# Reading a nanobody interface with ZnuA, side chain by side chain

An aspartate on one of the target's helices sits where all three binding loops of a nanobody meet. The target is ZnuA, the binding protein of a high-affinity zinc uptake system, from an uncultured Oscillibacter species. Every structure and binding outcome here is computed, not measured.

Target sequence: MELDKKFRDFFETVDNKTMVFGDRFPLRYFADEYGLDCYAAFPGCSTQTEPSAATIAFLTRKVEQEKLGTVYYIEFSNHLVADSIAEATGAQTALFHSCHNVSQADMDAGATYLTLMEGNLETLKATMK

Starting nanobody, our initial lead: QVQLQESGGGSVQAGGSLKLSCAASGRTSGIYSMGWFRQAPGQDREFVATIRWDGSTKYADSVKGRFTISRDNAKNTGYLQMNSLKPEDTAVYYCAARAYESGGGYIFVRYWGQGTQVTVSS

Co-folded model of the target and the binder:
């Protein structure tokens, strides 16, 4: 798969394949396939929007310990949790699309799994060292 | 936390067979994937095989047709059947498993065993 090769080539240049989501965790298959260690505020199936203070403290510490520059959020998120962690650590926030929730507007604009994942790759290239 | 314990390593002659086992403990909600990596002296750890919760498998090209990965979900145990072994298969074999856990958010990371030595004599 051409996209798979692009992701593998990129991840070979990255020393620390750790991602923190101030949100639901979006992609188990993706993390497993590319060997990412992922930390998130909620499981992917959660309807929760407010993690405990202990969870926020844990994720904030993880960002600091791993020296991460970015905290991710997913589509349709208010991204308040990601913003809180980023403010506390000096990190930035960025969208990482789960590709499970495509809006009618996205579909009308011709979004596909491929275009969304290509956008994710561009985001990772800009945010992950 | 998930702890992984390998067994079944040892020495065999080229052309022989070994079966590695990896028992997972400490985890109660299930293992997303189990797999095997190996590392020969002076080399990077390399992927060998993986099997996901749905039974799908992936193999490194160097072992396709010779190695078979399987798992027993009831026992939280993975297996690697290694046939037609070659001296180039000599390495420390590490079990790896990916599971999720709670304990300060949602954690989806890979856990590693301590390794088991496989030595294939020519």
């Amino acid at each position: 798969m051409e996209l798979d090769k692009k992701f593998r080539d990129f991840f070979e240049t990255v020393d620390n394949k750790t991602m923190v989501f101030g949100d639901r965790f979006p992609l188990r298959y993706f993390a497993d396939e590319y060997g990412l260690d992922c930390y998130a505020a909620f499981p992917g199936c959660s309807t929760q929007t407010e993690p405990s203070a202990a969870t926020i403290a844990f994720l904030t510490r993880k960002v600091e310990q791993e020296k991460l520059g970015t905290v991710y959020y997913i589509e349709f998120s208010n991204h308040l949790v990601a913003d809180s962690i980023a403010e506390a650590t000096g990190a930035q926030t960025a969208l990482f699309h789960s590709c499970h929730n495509v809006s009618q507007a996205d579909m009308d604009a011709g979004a596909t799994y491929l275009t969304l994942m290509e956008g994710n790759l561009e985001t990772l290239k800009a945010t992950m060292k | 936390q998930v702890q992984l314990q390998e067994s079944g390593g040892g020495s065999v002659q080229a052309g022989g067979s070994l079966k590695l086992s990896c028992a997972a403990s400490g985890r109660t909600s299930g293992i997303y994937s189990m797999g095997w990596f190996r590392q020969a002296p002076g080399q990077d750890r390399e992927f060998v095989a993986t099997i996901r919760w749905d039974g799908s498998t992936k193999y490194a090209d160097s072992v396709k047709g010779r190695f078979t990965i399987s798992r027993d979900n009831a026992k939280n145990t993975g297996y690697l059947q290694m046939n037609s072994l070659k001296p180039e298969d000599t390495a420390v074999y590490y079990c790896a498993a990916r599971a999720y856990e709670s304990g300060g958010g949602y954690i989806f990371v890979r856990y590693w065993g301590q390794g088991t030595q496989v030595t294939v004599s020519s």

Residues are numbered sequentially along each chain, without an antibody numbering scheme. Every substitution is made in the nanobody.

## 1. S33D

In CDR1, S33 hydrogen-bonds to that aspartate, the target's D32. Does S33D outperform the current lead?

Prediction: No, it falls far behind, with no reliable binding pose. The likely cause is that a hydrogen-bond donor gives way to a negative charge facing another.

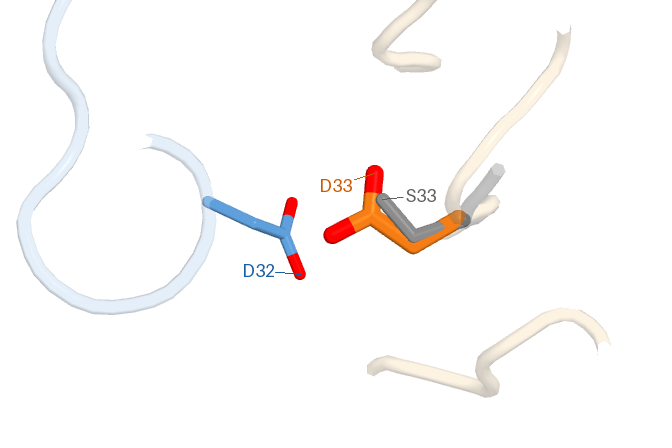
S33D overlaid on the lead's pose near target D32, with the old side chain gray, the new one orange and target residues blue. Here and below, any dashes link polar atoms that lie close in one sampled model; the discussion ignores those that don't recur across predictions.

## 2. R52I

R52, in CDR2, lies against target Y29 and forms salt bridges with target D32 and E33. Is binding diminished in the R52I mutant?

Prediction: Yes, severely. No convincing complex emerges, probably because isoleucine has neither the reach nor the charge to engage the acidic pair.

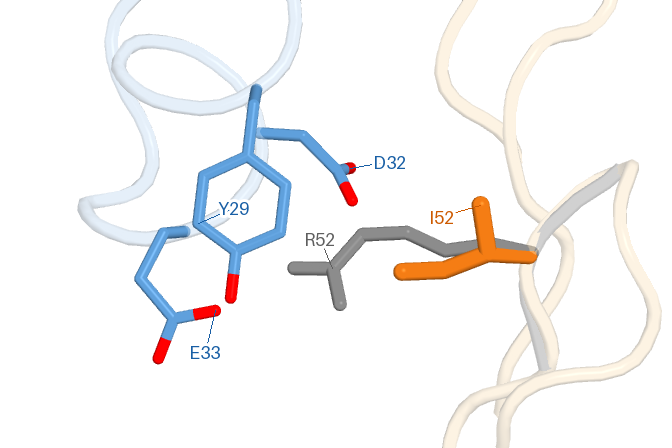
R52I overlaid on the lead's pose, with target Y29, D32 and E33.

## 3. Y32E

The nanobody's Y32, in CDR1, rests against target R28 and D32. Does Y32E improve, impair or maintain binding?

Prediction: It likely impairs it greatly, leaving the pose uncertain. Glutamate could in principle pair with R28, but it gives up a broad ring and brings negative charge near D32.

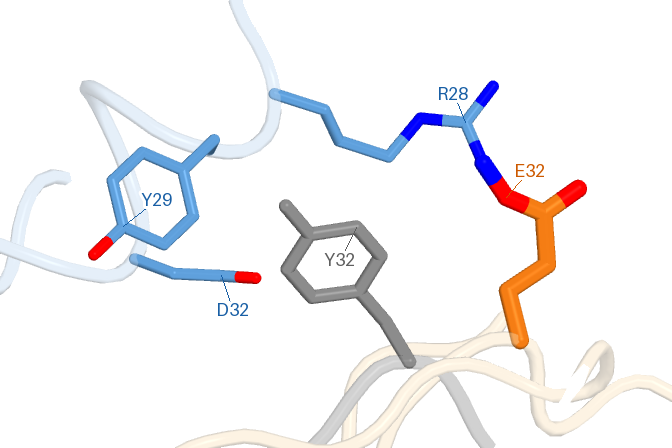
Y32E with target R28, Y29 and D32.

## 4. Y32L

Y32L puts an aliphatic side chain where the tyrosine meets target R28 and D32. Does that tend to help or spoil binding?

Prediction: It tends to spoil it badly, and the model finds no dependable pose. Leucine adds no charge, so the missing flat ring looks like the shared problem.

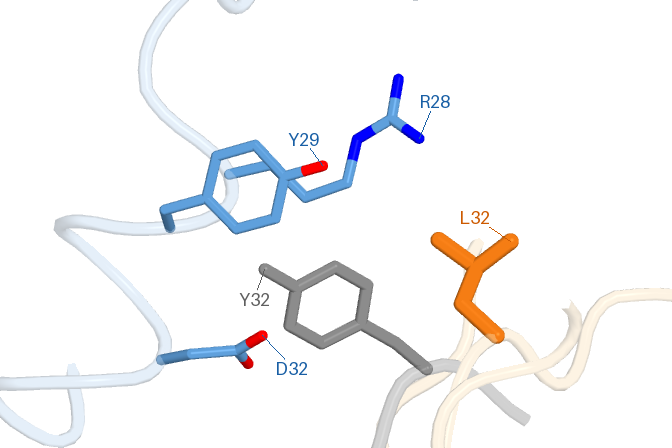
Y32L with target R28, Y29 and D32.

## 5. S33I

S33I replaces the serine that hydrogen-bonds to target D32 with a branched hydrocarbon. Would ordering it give us a better binder?

Prediction: No, a much worse one, with no trustworthy placement. Like aspartate, isoleucine is larger than serine and lacks its hydroxyl, suggesting that this spot needs a small donor.

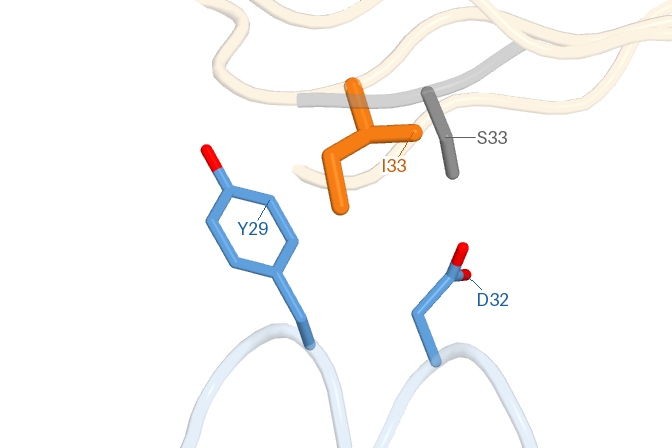
S33I with target Y29 and D32.

## 6. F108R

F108, in CDR3, nestles against target F25, R28 and A31, while its backbone hydrogen-bonds to that of target C38. Does F108R enhance binding?

Prediction: No, it sharply reduces it, and the docking becomes unreliable. Arginine presumably fits this largely nonpolar niche poorly, and its charge may repel R28.

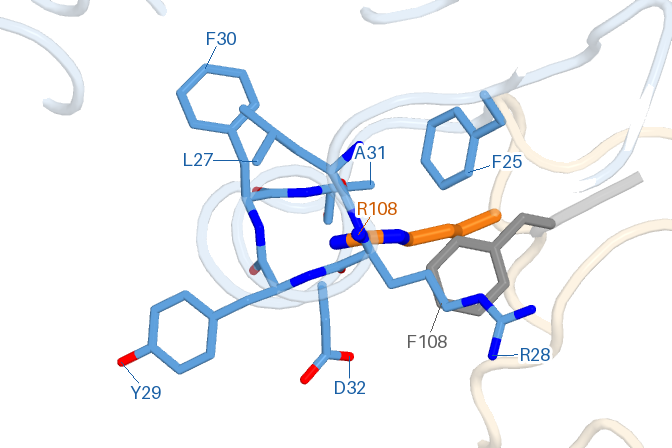
F108R overlaid on the lead's pose, with target F25, R28, A31, D32 and their neighbours.

## 7. Y32R

Y32R offers a positive charge in place of the ring that touches target R28 and D32. Does this mutant beat the current lead?

Prediction: No, it does far worse and has no well-defined pose. Acidic, aliphatic and basic replacements have now fared alike, which points to the ring's shape more than to charge.

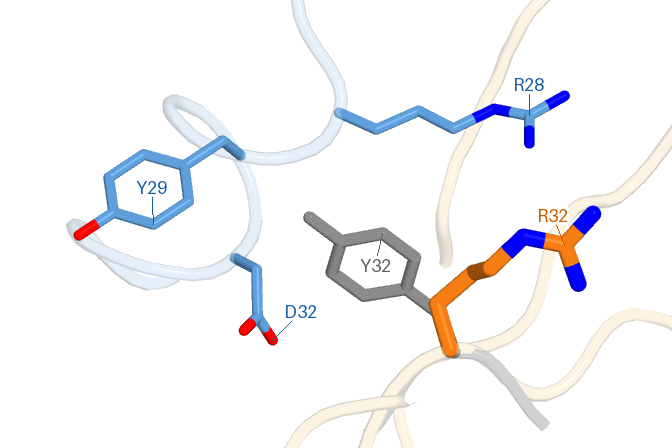
Y32R overlaid on the lead's pose, with target R28, Y29 and D32.

## 8. Y100W

Y100, in CDR3, only grazes target R28. Does Y100W weaken binding?

Prediction: No, it is essentially undiminished. The tryptophan makes no persistent contact with the target, so this position seems peripheral. The lead stays as it is.

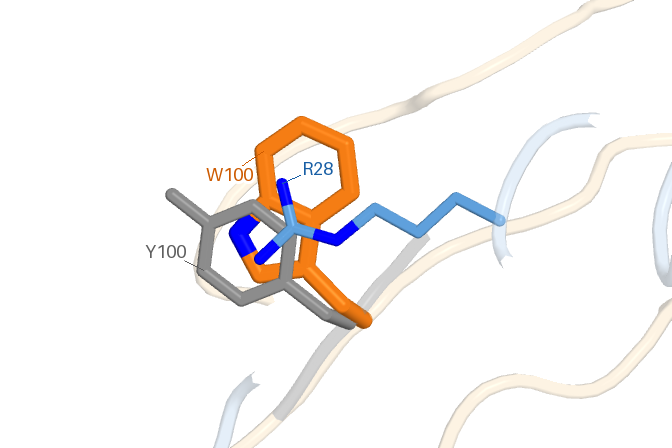
Y100W with target R28.

## 9. Y106Q

Y106, in CDR3, sits against target F25, A40, F42 and P43, and shares a backbone hydrogen bond with A40. Should we expect Y106Q to improve, impair or maintain binding?

Prediction: It likely impairs it heavily, with no credible complex. A polar amide is probably a poor partner for this hydrophobic patch.

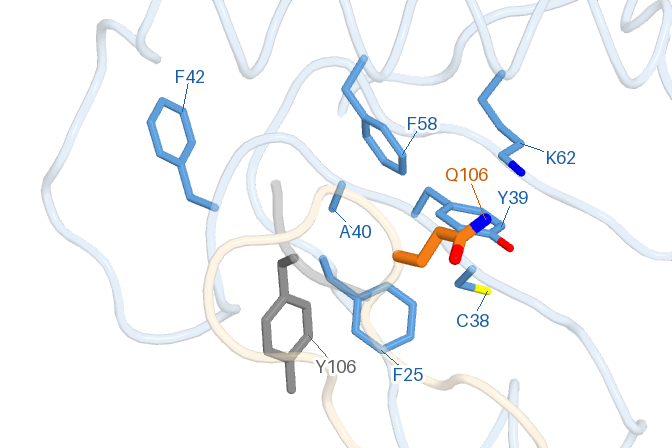
Y106Q overlaid on the lead's pose, with target F25, A40, F42 and other nearby residues.

## 10. Y106M

Y106M exchanges the same tyrosine, set among target F25, A40, F42 and P43, for a flexible, sulfur-containing chain. Does it help or hurt?

Prediction: It seems to do neither, and is not carried forward. Methionine loses F42 but still touches F25, A40 and P43 and keeps the backbone bond. Elsewhere, the nanobody's R98 gains a salt bridge with target D37. Set beside the glutamine result, this suggests that nonpolar bulk matters more here than a ring.

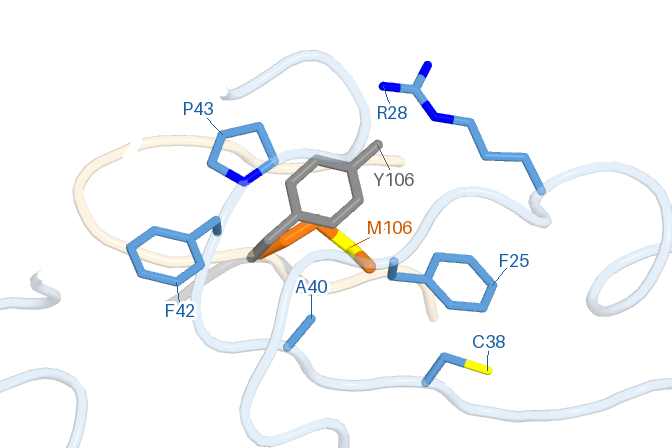
Y106M with target F25, A40, F42, P43 and other nearby residues.

## 11. F108L

F108L puts a smaller hydrophobic side chain where the phenylalanine meets target F25, R28 and A31. Would it be a better binder to order?

Prediction: No, a far worse one, without a settled pose. Since arginine also fares badly, the niche appears to need phenylalanine's size and flatness as well as its nonpolar character.

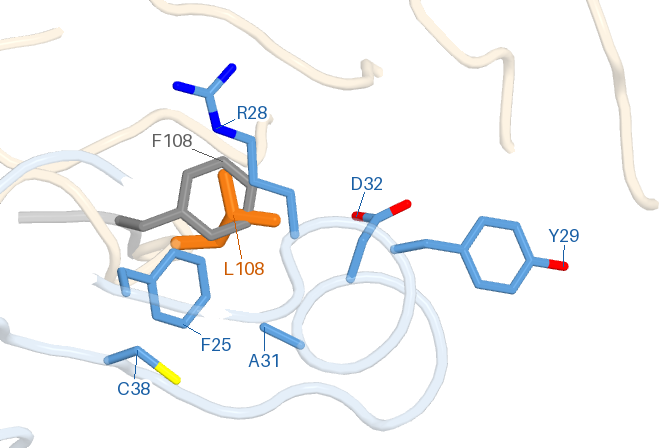
F108L overlaid on the lead's pose, with target F25, R28, A31, C38 and other nearby residues.

## 12. G104V

G104, in CDR3, makes only glancing contact with T55 and F58 on a target helix. Does G104V strengthen binding?

Prediction: Yes, by a large margin. The valine settles against target A54 and F58, plausibly covering nonpolar surface that glycine left open. It may also restrain a glycine-rich loop. This mutant becomes the current lead.

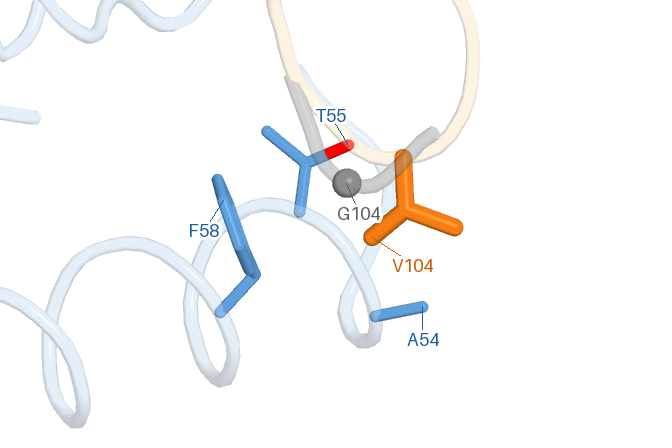
G104V with target A54, T55 and F58.

## 13. V109Y

V109, in CDR3, leans on D37 and Y39 in a target strand. Does adding V109Y outperform the current lead?

Prediction: No, it trails far behind, and its position on the target is uncertain. Tyrosine may be too bulky here, disturbing the backbone hydrogen bonds made by its neighbours F108 and R110.

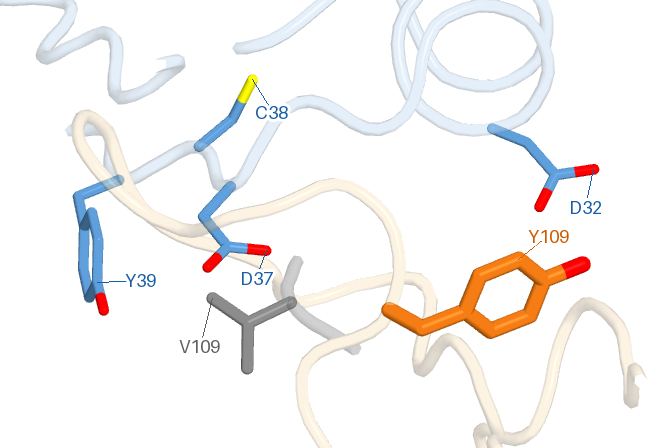
V109Y overlaid on the lead's pose, with target D32, D37, C38 and Y39.

## 14. Y32F

Y32F removes the hydroxyl from the nanobody tyrosine that lies against target R28 and D32. Is binding diminished?

Prediction: No, it is enhanced. Phenylalanine keeps both contacts and also reaches target Y29, which gains a hydrogen bond from the nanobody's W53. The ring, absent from the earlier replacements, seems to be what counts, and it may sit more snugly without the hydroxyl. Y32F joins G104V in the current lead.

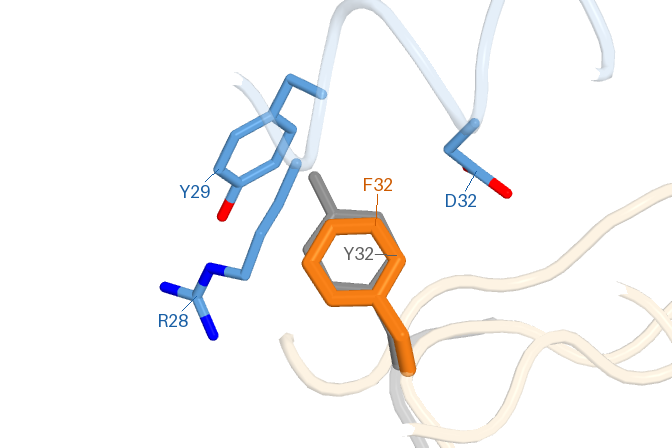
Y32F with target R28, Y29 and D32.

## 15. R98K

R98, in CDR3, lies against target D32, forms a salt bridge with it, and hydrogen-bonds to the backbone of target A31 and L36. Does R98K improve, impair or maintain binding?

Prediction: It likely impairs it greatly. Lysine keeps the L36 bond and pairs with target D37, but lets go of A31 and D32. Charge alone seems insufficient: arginine's forked end can hold several partners in a way that lysine's amine cannot.

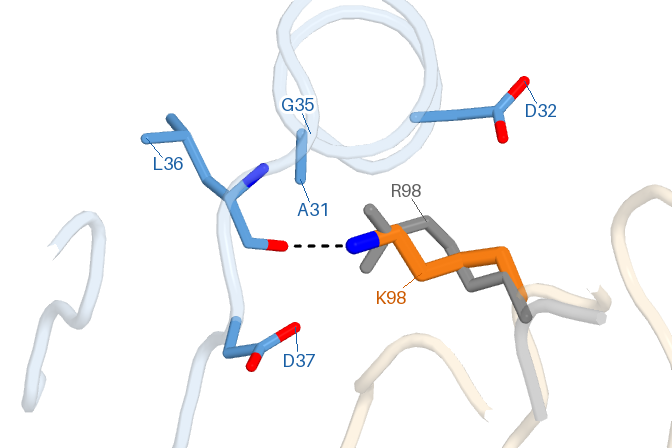
R98K with target A31, D32, G35, L36 and D37.

## What this target wants

The best design carries G104V and Y32F. It has a confidently modelled interface and is predicted to bind far better than the starting nanobody.

Final sequence: QVQLQESGGGSVQAGGSLKLSCAASGRTSGIFSMGWFRQAPGQDREFVATIRWDGSTKYADSVKGRFTISRDNAKNTGYLQMNSLKPEDTAVYYCAARAYESGVGYIFVRYWGQGTQVTVSS

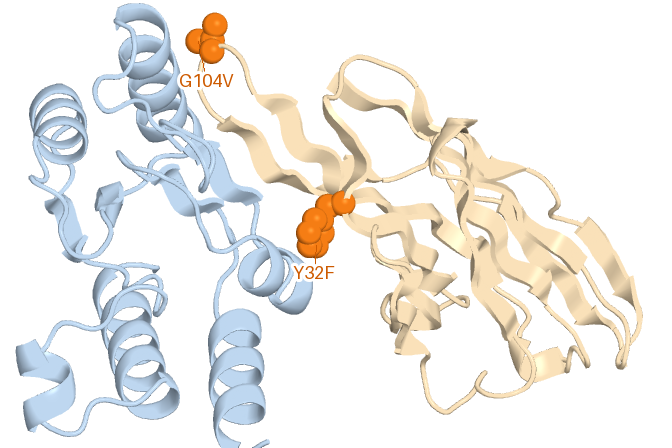
The final complex, with the target pale blue, the nanobody pale orange and the substituted side chains as orange spheres.

Around target D32 and E33, the predictions favor a specific set of polar partners: serine at nanobody position 33 and arginines at 52 and 98. Beside them, position 32 wants an aromatic ring against target R28, Y29 and D32, with phenylalanine preferred.

CDR3 supplies the rest, through backbone hydrogen bonds to target D37, C38, A40 and T55 and a run of hydrophobic side chains. The predictions favor valine at 104 against the target's A54 and F58, tyrosine or methionine at 106, phenylalanine at 108 and a compact valine at 109. Position 100 appears to contribute little.

They argue against nonaromatic residues at 32 or 108, larger residues at 33 or 109, a polar amide at 106 and the loss of either arginine, even to lysine at 98.